User: The target is the RNA-binding protein Hfq from Bacillota.

Target sequence: MKTTTNLQDVFLNKARKDNTVITIYLINGYQIKGTVKGFDNYTIILDSEGKQQLIYKHAISTIIPVKSINLVNRNTEGE

Starting minibinder: SIFLNFESEEEYREFIRDVSRESGVSEKEVERIFRENLRRMGLEIQVGPDGSVEMVVDVDLLPENVREAFLRVMRRRHPGFN

Predicted starting complex, target first:
Amino acid sequence: MKTTTNLQDVFLNKARKDNTVITIYLINGYQIKGTVKGFDNYTIILDSEGKQQLIYKHAISTIIPVKSINLVNRNTEGE
Amino acid sequence: SIFLNFESEEEYREFIRDVSRESGVSEKEVERIFRENLRRMGLEIQVGPDGSVEMVVDVDLLPENVREAFLRVMRRRHPGFN
Repeated sequence: MKTTTNLQDVFLNKARKDNTVITIYLINGYQIKGTVKGFDNYTIILDSEGKQQLIYKHAISTIIPVKSINLVNRNTEGE
Repeated sequence: SIFLNFESEEEYREFIRDVSRESGVSEKEVERIFRENLRRMGLEIQVGPDGSVEMVVDVDLLPENVREAFLRVMRRRHPGFN
């Protein structure tokens, strides 16, 4: 993957940088709450109450932060 | 902002239809509003190779009637949302 902006990655990176608690809704109906510790093209590491959990990106339906995160670019950062 | 992944274009369109019905705004206009919302963040709706659709919504940037409709639809789809 090169030069293509991935919406999920943009969102996850902001949540990680802000250290914001997020709730991840999985396609199977389960939900997991925690903070993002890292991710790659296929997986996310979420810290949930001191336990790290590996989540496949393909299994994610919705990501909702407990506190609003702002992805609005101040100028042209959305190149 | 909220990240949304729809498993298919059909699921995405059903979401748009639900927001349209709840807000009283046409499906075309709802989609234009969401696309503009993403554009302001420098982003675009993305369609995956499997037909999935990804988007992000900045709730604060939505017109009030669309925002209220969006939130009602989200509560219905995700029981823990609130």

Expert: All structures here are computed rather than measured, so every effect on binding is a prediction.

User: True or false: relative to the starting design, p.Glu7Asp/p.Met41Leu would favor binding.

Expert: False; predicted binding is weaker. The binder's Met41, in its second helix, rests against target Val72, whereas leucine only brushes target Leu71. Shortening the binder's loop residue Glu7 also removes a faint contact with target Ile27. Both swaps reduce reach, and either could be responsible. The start remains the working design.

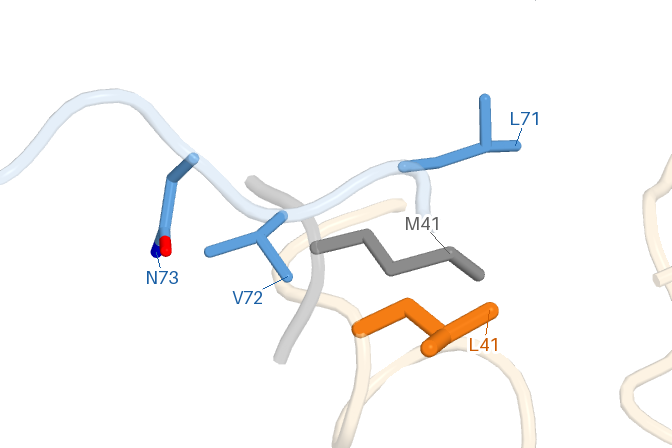
The p.Met41Leu swap near target Leu71, Val72 and Asn73, with the old side chain gray, the new one orange and target residues blue. Here and below, any dashes link polar atoms that lie close in one sampled model; the text follows the consensus of the predictions, so the two can differ.

User: Rank p.Asp50Leu/p.Val56Leu against the working design: which binds more strongly?

Expert: The working design, according to the prediction. On the binder's third strand, Val56 touches target Phe11 and Leu71; leucine keeps Phe11 but trades Leu71 for Leu7. The binder's loop position 50 also loses its light touch on target His58. Leucine may be the wrong shape at 56, though the paired swaps leave that open.

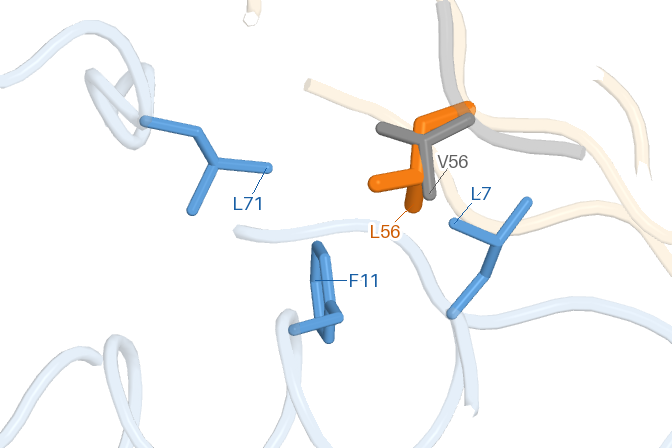
The p.Val56Leu swap with target Leu7, Phe11 and Leu71.

User: What is the net effect on binding of p.Glu54Leu/p.Met55Leu?

Expert: No net effect is predicted, so neither swap is kept. Both sit on the binder's third strand. Position 54 lies against target Leu7 before and after, and position 55 only grazes it with either side chain.

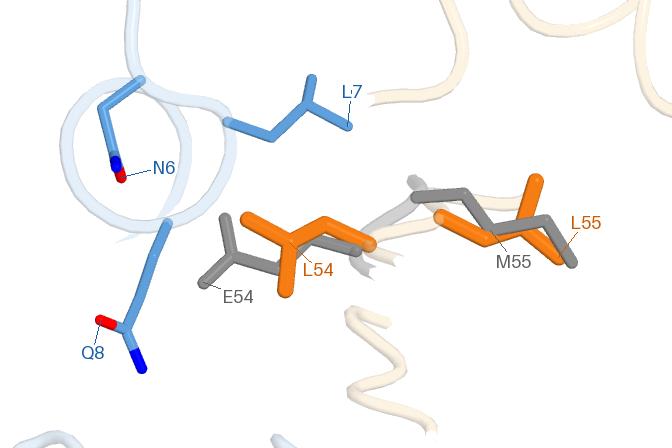
The p.Glu54Leu/p.Met55Leu swaps beside target Asn6, Leu7 and Gln8.

User: Does p.Leu61Val leave binding intact?

Expert: Yes, it is essentially untouched in the model. This binder loop position makes no lasting contact with Hfq as either residue, which probably explains the tolerance. Leu61 stays.

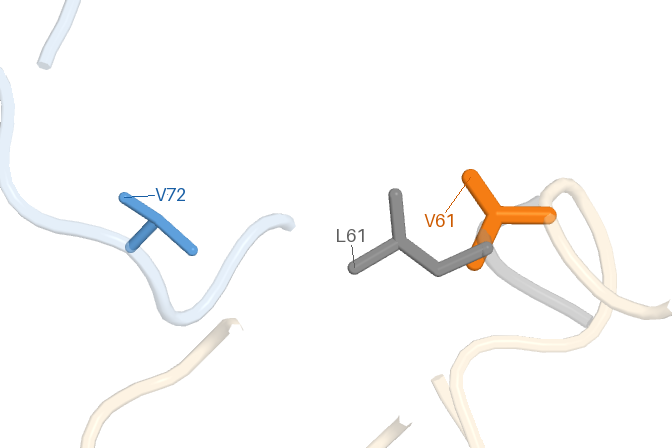
The p.Leu61Val swap, with target Val72 drawn.

User: Characterize the effect of p.Val56Phe on binding.

Expert: Strongly unfavorable: predicted binding drops sharply. Where the binder's valine nestles against target Phe11 and Leu71, phenylalanine leaves the complex without a reliable arrangement. A rigid aromatic ring is probably too bulky here, even among hydrophobic neighbors.

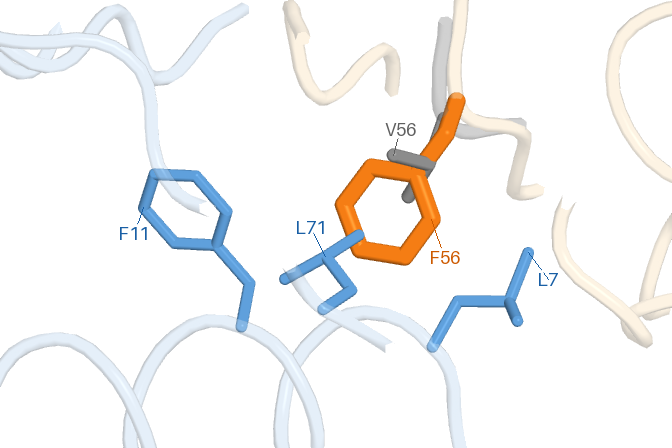
The p.Val56Phe swap with target Leu7, Phe11 and Leu71.

User: Quick sanity check on p.Gly42Asn/p.His78Tyr: gain, loss, or wash?

Expert: A predicted loss. In a binder loop, Tyr78 does what histidine does, leaning on target Tyr25 and Thr62 and hydrogen-bonding to Thr62. The binder's position 42 gives up only a slight contact with target Asn73. Glycine may allow a loop shape that asparagine strains, but the contacts don't settle the cause.

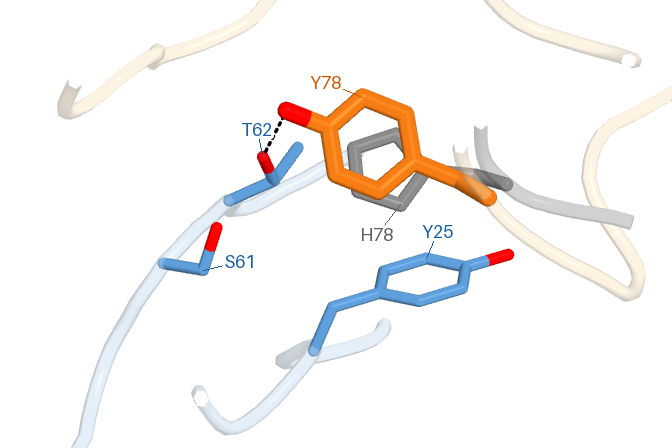
The p.His78Tyr swap with target Tyr25, Ser61 and Thr62.

User: True or false: p.Ser1Ala would favor binding.

Expert: False; expected binding is unaffected. The binder's Ser1 hydrogen-bonds to the backbone of target Ile69 through both its main chain and its side chain. Alanine keeps the main-chain bond and touches target Leu71, perhaps making up for the missing hydroxyl. Serine stays.

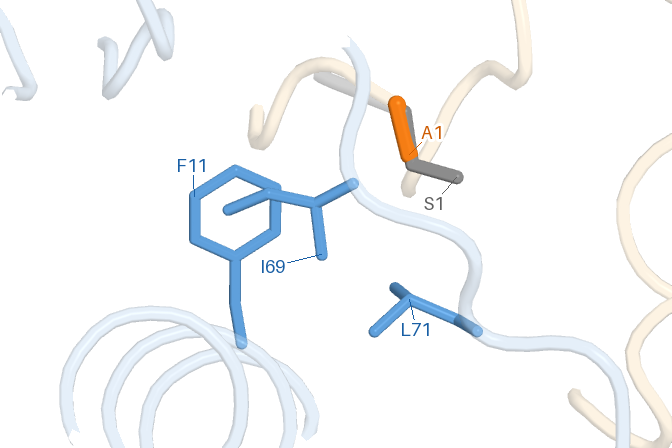
The p.Ser1Ala swap with target Phe11, Ile69 and Leu71.

User: Which binds more strongly, p.Gln46Glu/p.Val56Ile or the working design?

Expert: The variant appears stronger in the prediction and becomes the working design. The binder's Ile56 keeps target Phe11 and Leu71 and adds Leu7. On the binder's second strand, Glu46 still lies against Leu7, but here lacks glutamine's hydrogen bonds to the backbone of target Thr5 and Leu7. Isoleucine, with valine's branching and one more carbon, plausibly fills the hydrophobic patch better, though neither swap is tested alone.

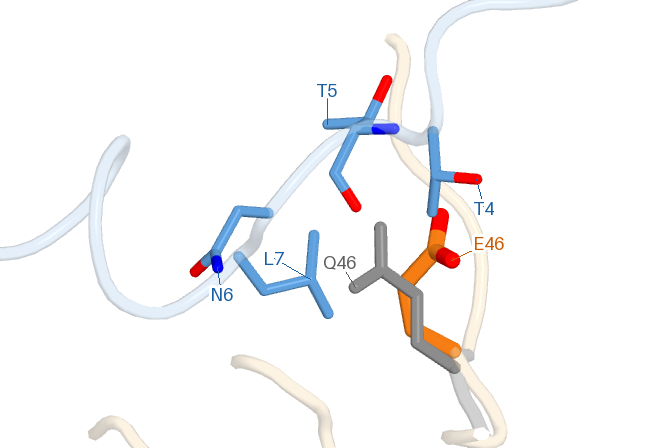
The p.Gln46Glu swap beside target Thr4, Thr5, Asn6 and Leu7.

User: What is the net effect of p.Ser1His/p.Ile2Leu?

Expert: A large net loss in predicted binding. In the working design, Ser1 bonds to target Ile69 and Ile2, on the first strand, rests on target Ile64. The variant has no dependable placement on Hfq. Histidine may crowd the terminus, or leucine may suit the strand less well than isoleucine.

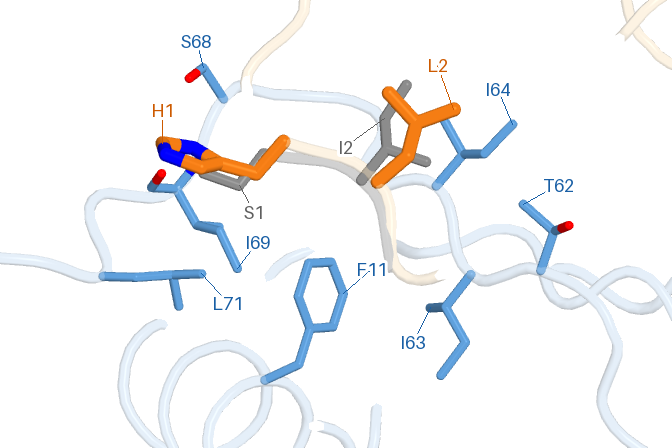
The p.Ser1His/p.Ile2Leu swaps amid target residues including Ile64, Ser68 and Ile69.

User: Does p.Phe3Ala/p.Phe81Asn leave binding intact?

Expert: No, predicted binding is severely impaired, and the binder's position becomes uncertain. Its Phe3 normally sits among target Leu7, Gln8, Phe11 and Ile63, while its backbone pairs with Ile63. Its loop residue Phe81 covers target Ile64. Removing both rings probably strips away much of the hydrophobic contact, though their shares can't be separated.

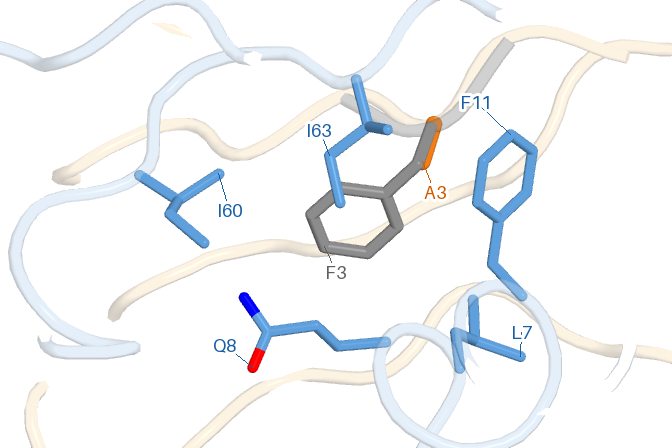
The p.Phe3Ala swap, overlaid on the earlier design's pose, with target Leu7, Gln8, Phe11 and Ile63.

User: How would you characterize p.Phe3Thr/p.Glu44Phe?

Expert: Very unfavorable: modeled binding suffers badly, with no convincing docked structure. Threonine suits a strand but is too small to replace the binder's Phe3 ring against target Leu7 and Phe11. The binder's Glu44, in a loop, only skims Leu7. Two poor designs now share the loss of Phe3, suggesting it is an anchor, although each carries a second swap.

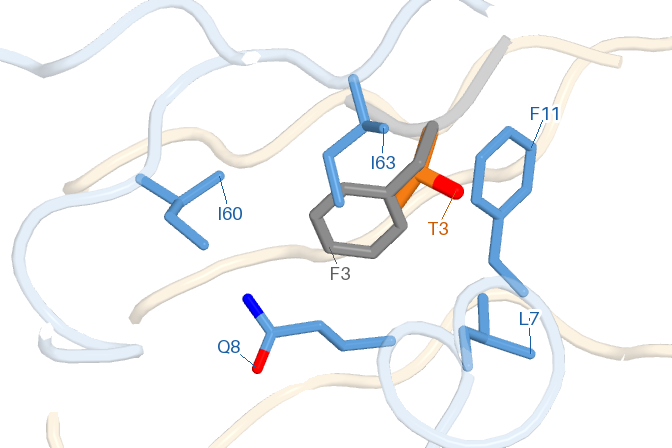
The p.Phe3Thr swap, laid over the earlier design's pose, with target Leu7, Gln8, Phe11 and Ile63.

User: Gain, loss, or wash for p.Ser1Trp?

Expert: Loss, by the prediction. The binder's Trp1 reaches target Phe11 and Lys14, but both hydrogen bonds to target Ile69 disappear, as does the contact between binder Ile56 and target Leu71. Since alanine is tolerated, the likely problem is bulk displacing that stretch of target loop.

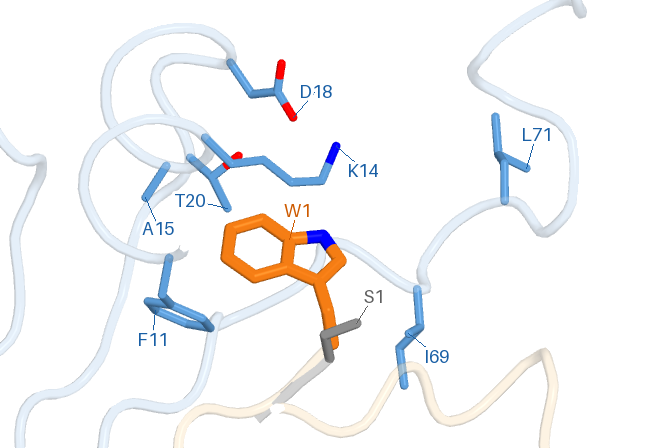
The p.Ser1Trp swap amid target residues including Phe11, Lys14, Ile69 and Leu71.

User: True or false: p.Gly80Ala would favor binding.

Expert: False; computed binding stays about the same. The binder's loop residue Gly80 grazes target Tyr25, and alanine adds an equally faint touch on target Gln31. The methyl group seems to fit without burying much, and the swap is not kept.

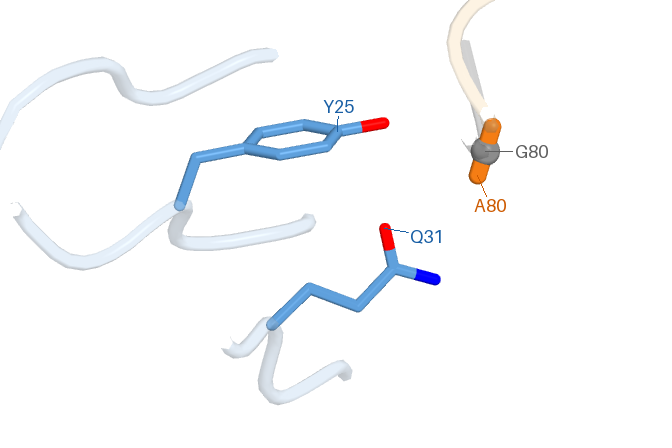
The p.Gly80Ala swap near target Tyr25 and Gln31.

User: How does p.Glu46Gln/p.Ile56Asn rank against the working design?

Expert: The working design is predicted to bind far more strongly; the variant finds no trustworthy fit. Binder position 46, beside target Leu7, merely returns to the glutamine that works in the starting design. Suspicion therefore falls on binder Asn56, which puts a polar amide where isoleucine meets target Leu7, Phe11 and Leu71.

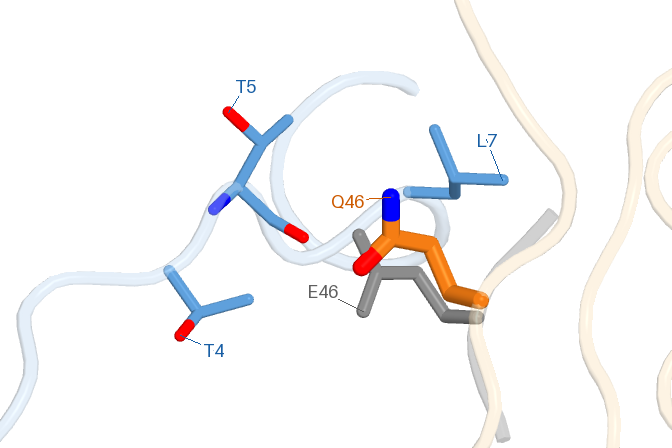
The p.Glu46Gln swap near target Thr4, Thr5 and Leu7.

User: What is the net effect of p.Glu54Leu?

Expert: A net gain in predicted binding, making this the working design. The contacts don't explain it: the binder's Leu54 touches target Leu7 more lightly than glutamate does. Removing a charge near a hydrophobic patch might help. The same swap is neutral alongside p.Met55Leu in the starting design, so its benefit may depend on its neighbors.

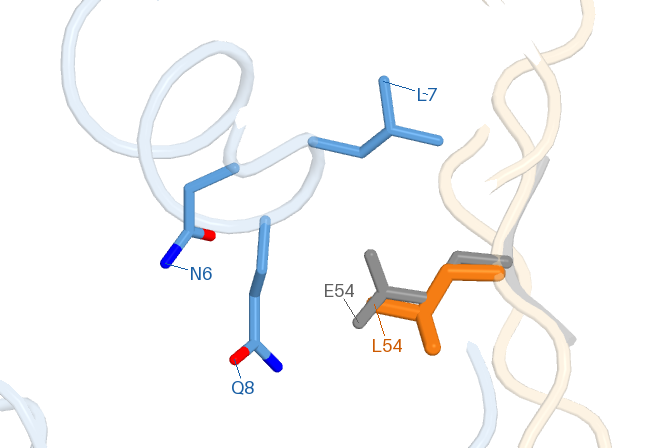
The p.Glu54Leu swap beside target Asn6, Leu7 and Gln8.

User: Is binding left intact by p.Asn5Gln/p.Glu46Asp?

Expert: No, the prediction is much weaker. The binder's first-strand Asn5 fits against target Ser61, pairs with its backbone and bonds to the backbone of target Ile60. Glutamine keeps those bonds and adds others to target Gln8 and the Lys57 backbone, but loses the close fit on Ser61.

The binder's Asp46 still touches target Leu7 but lacks the bond to its backbone that Glu46 makes in the current model. Binder Leu54 settles against Leu7, while binder Arg40 loses its backbone bond to target Asn73. Side-chain length seems to matter at one or both sites, and new hydrogen bonds don't compensate.

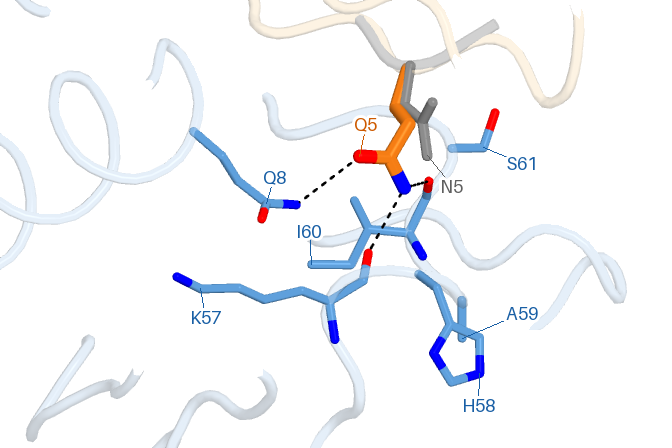
The p.Asn5Gln swap amid target residues including Gln8, Lys57, Ile60 and Ser61.

User: Characterize the effect of p.Val73Ala/p.Asn82Gln.

Expert: Favorable: predicted binding improves, and both swaps are kept. Neither binder position 73, in the third helix, nor 82, at the C-terminus, holds a stable contact with Hfq before or after. However, the binder's Arg77 gains hydrogen bonds to target Ser61 and Thr62. The effect is probably indirect, perhaps a repositioning of the binder's tail, and can't be assigned to either swap.

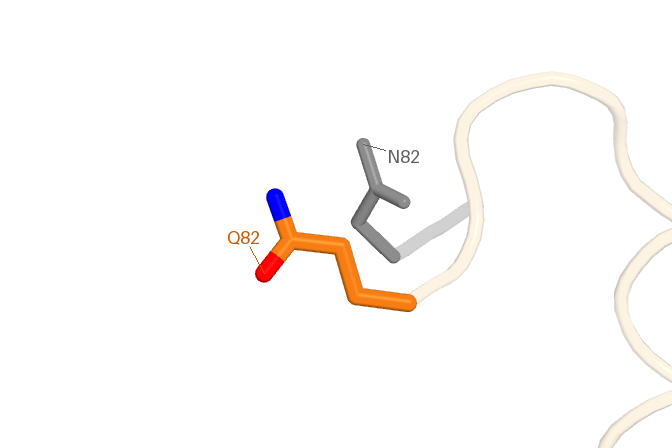
The p.Asn82Gln swap, with no target residue close enough to draw.

User: Which design comes out best overall?

Expert: This one, carrying p.Gln46Glu/p.Glu54Leu/p.Val56Ile/p.Val73Ala/p.Asn82Gln. Its predicted binding is far better than the start's, and its interface is modeled with confidence.

Final sequence: SIFLNFESEEEYREFIRDVSRESGVSEKEVERIFRENLRRMGLEIEVGPDGSVLMIVDVDLLPENVREAFLRAMRRRHPGFQ

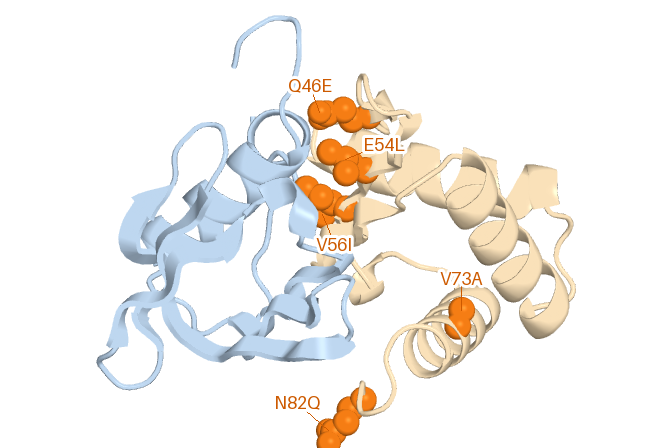
The final complex, with Hfq pale blue, the binder pale orange and side chains that differ from the start as orange spheres.

User: So what does Hfq want from a binder?

Expert: The predictions favor a binder strand that pairs with target Ser61 and Ile63, with Ile2 on target Ile64, Leu4 on target Thr62 and a compact Asn5 against Ser61. They also favor covering the target's hydrophobic Leu7, Phe11 and Leu71, using an aromatic ring at binder position 3 and an aliphatic side chain that branches next to the backbone at 56, with isoleucine in the best design. Binder position 1 should be small, serine or alanine, preserving the backbone bond to target Ile69.

Around that core, the favored binder has Met41 on target Leu71 and Val72, Leu43 and Glu46 on target Leu7 with Leu54 nearby, and Arg40 in a salt bridge with target Glu77. Its Arg77 and His78 hydrogen-bond to target Ser61 and Thr62, and its Phe81 covers target Ile64.

The predictions argue against bulky rings at binder positions 1 and 56. With less certainty, because the swaps come in pairs, they also disfavor a small residue at 3, a polar one at 56, and lengthening Asn5 while shortening Glu46.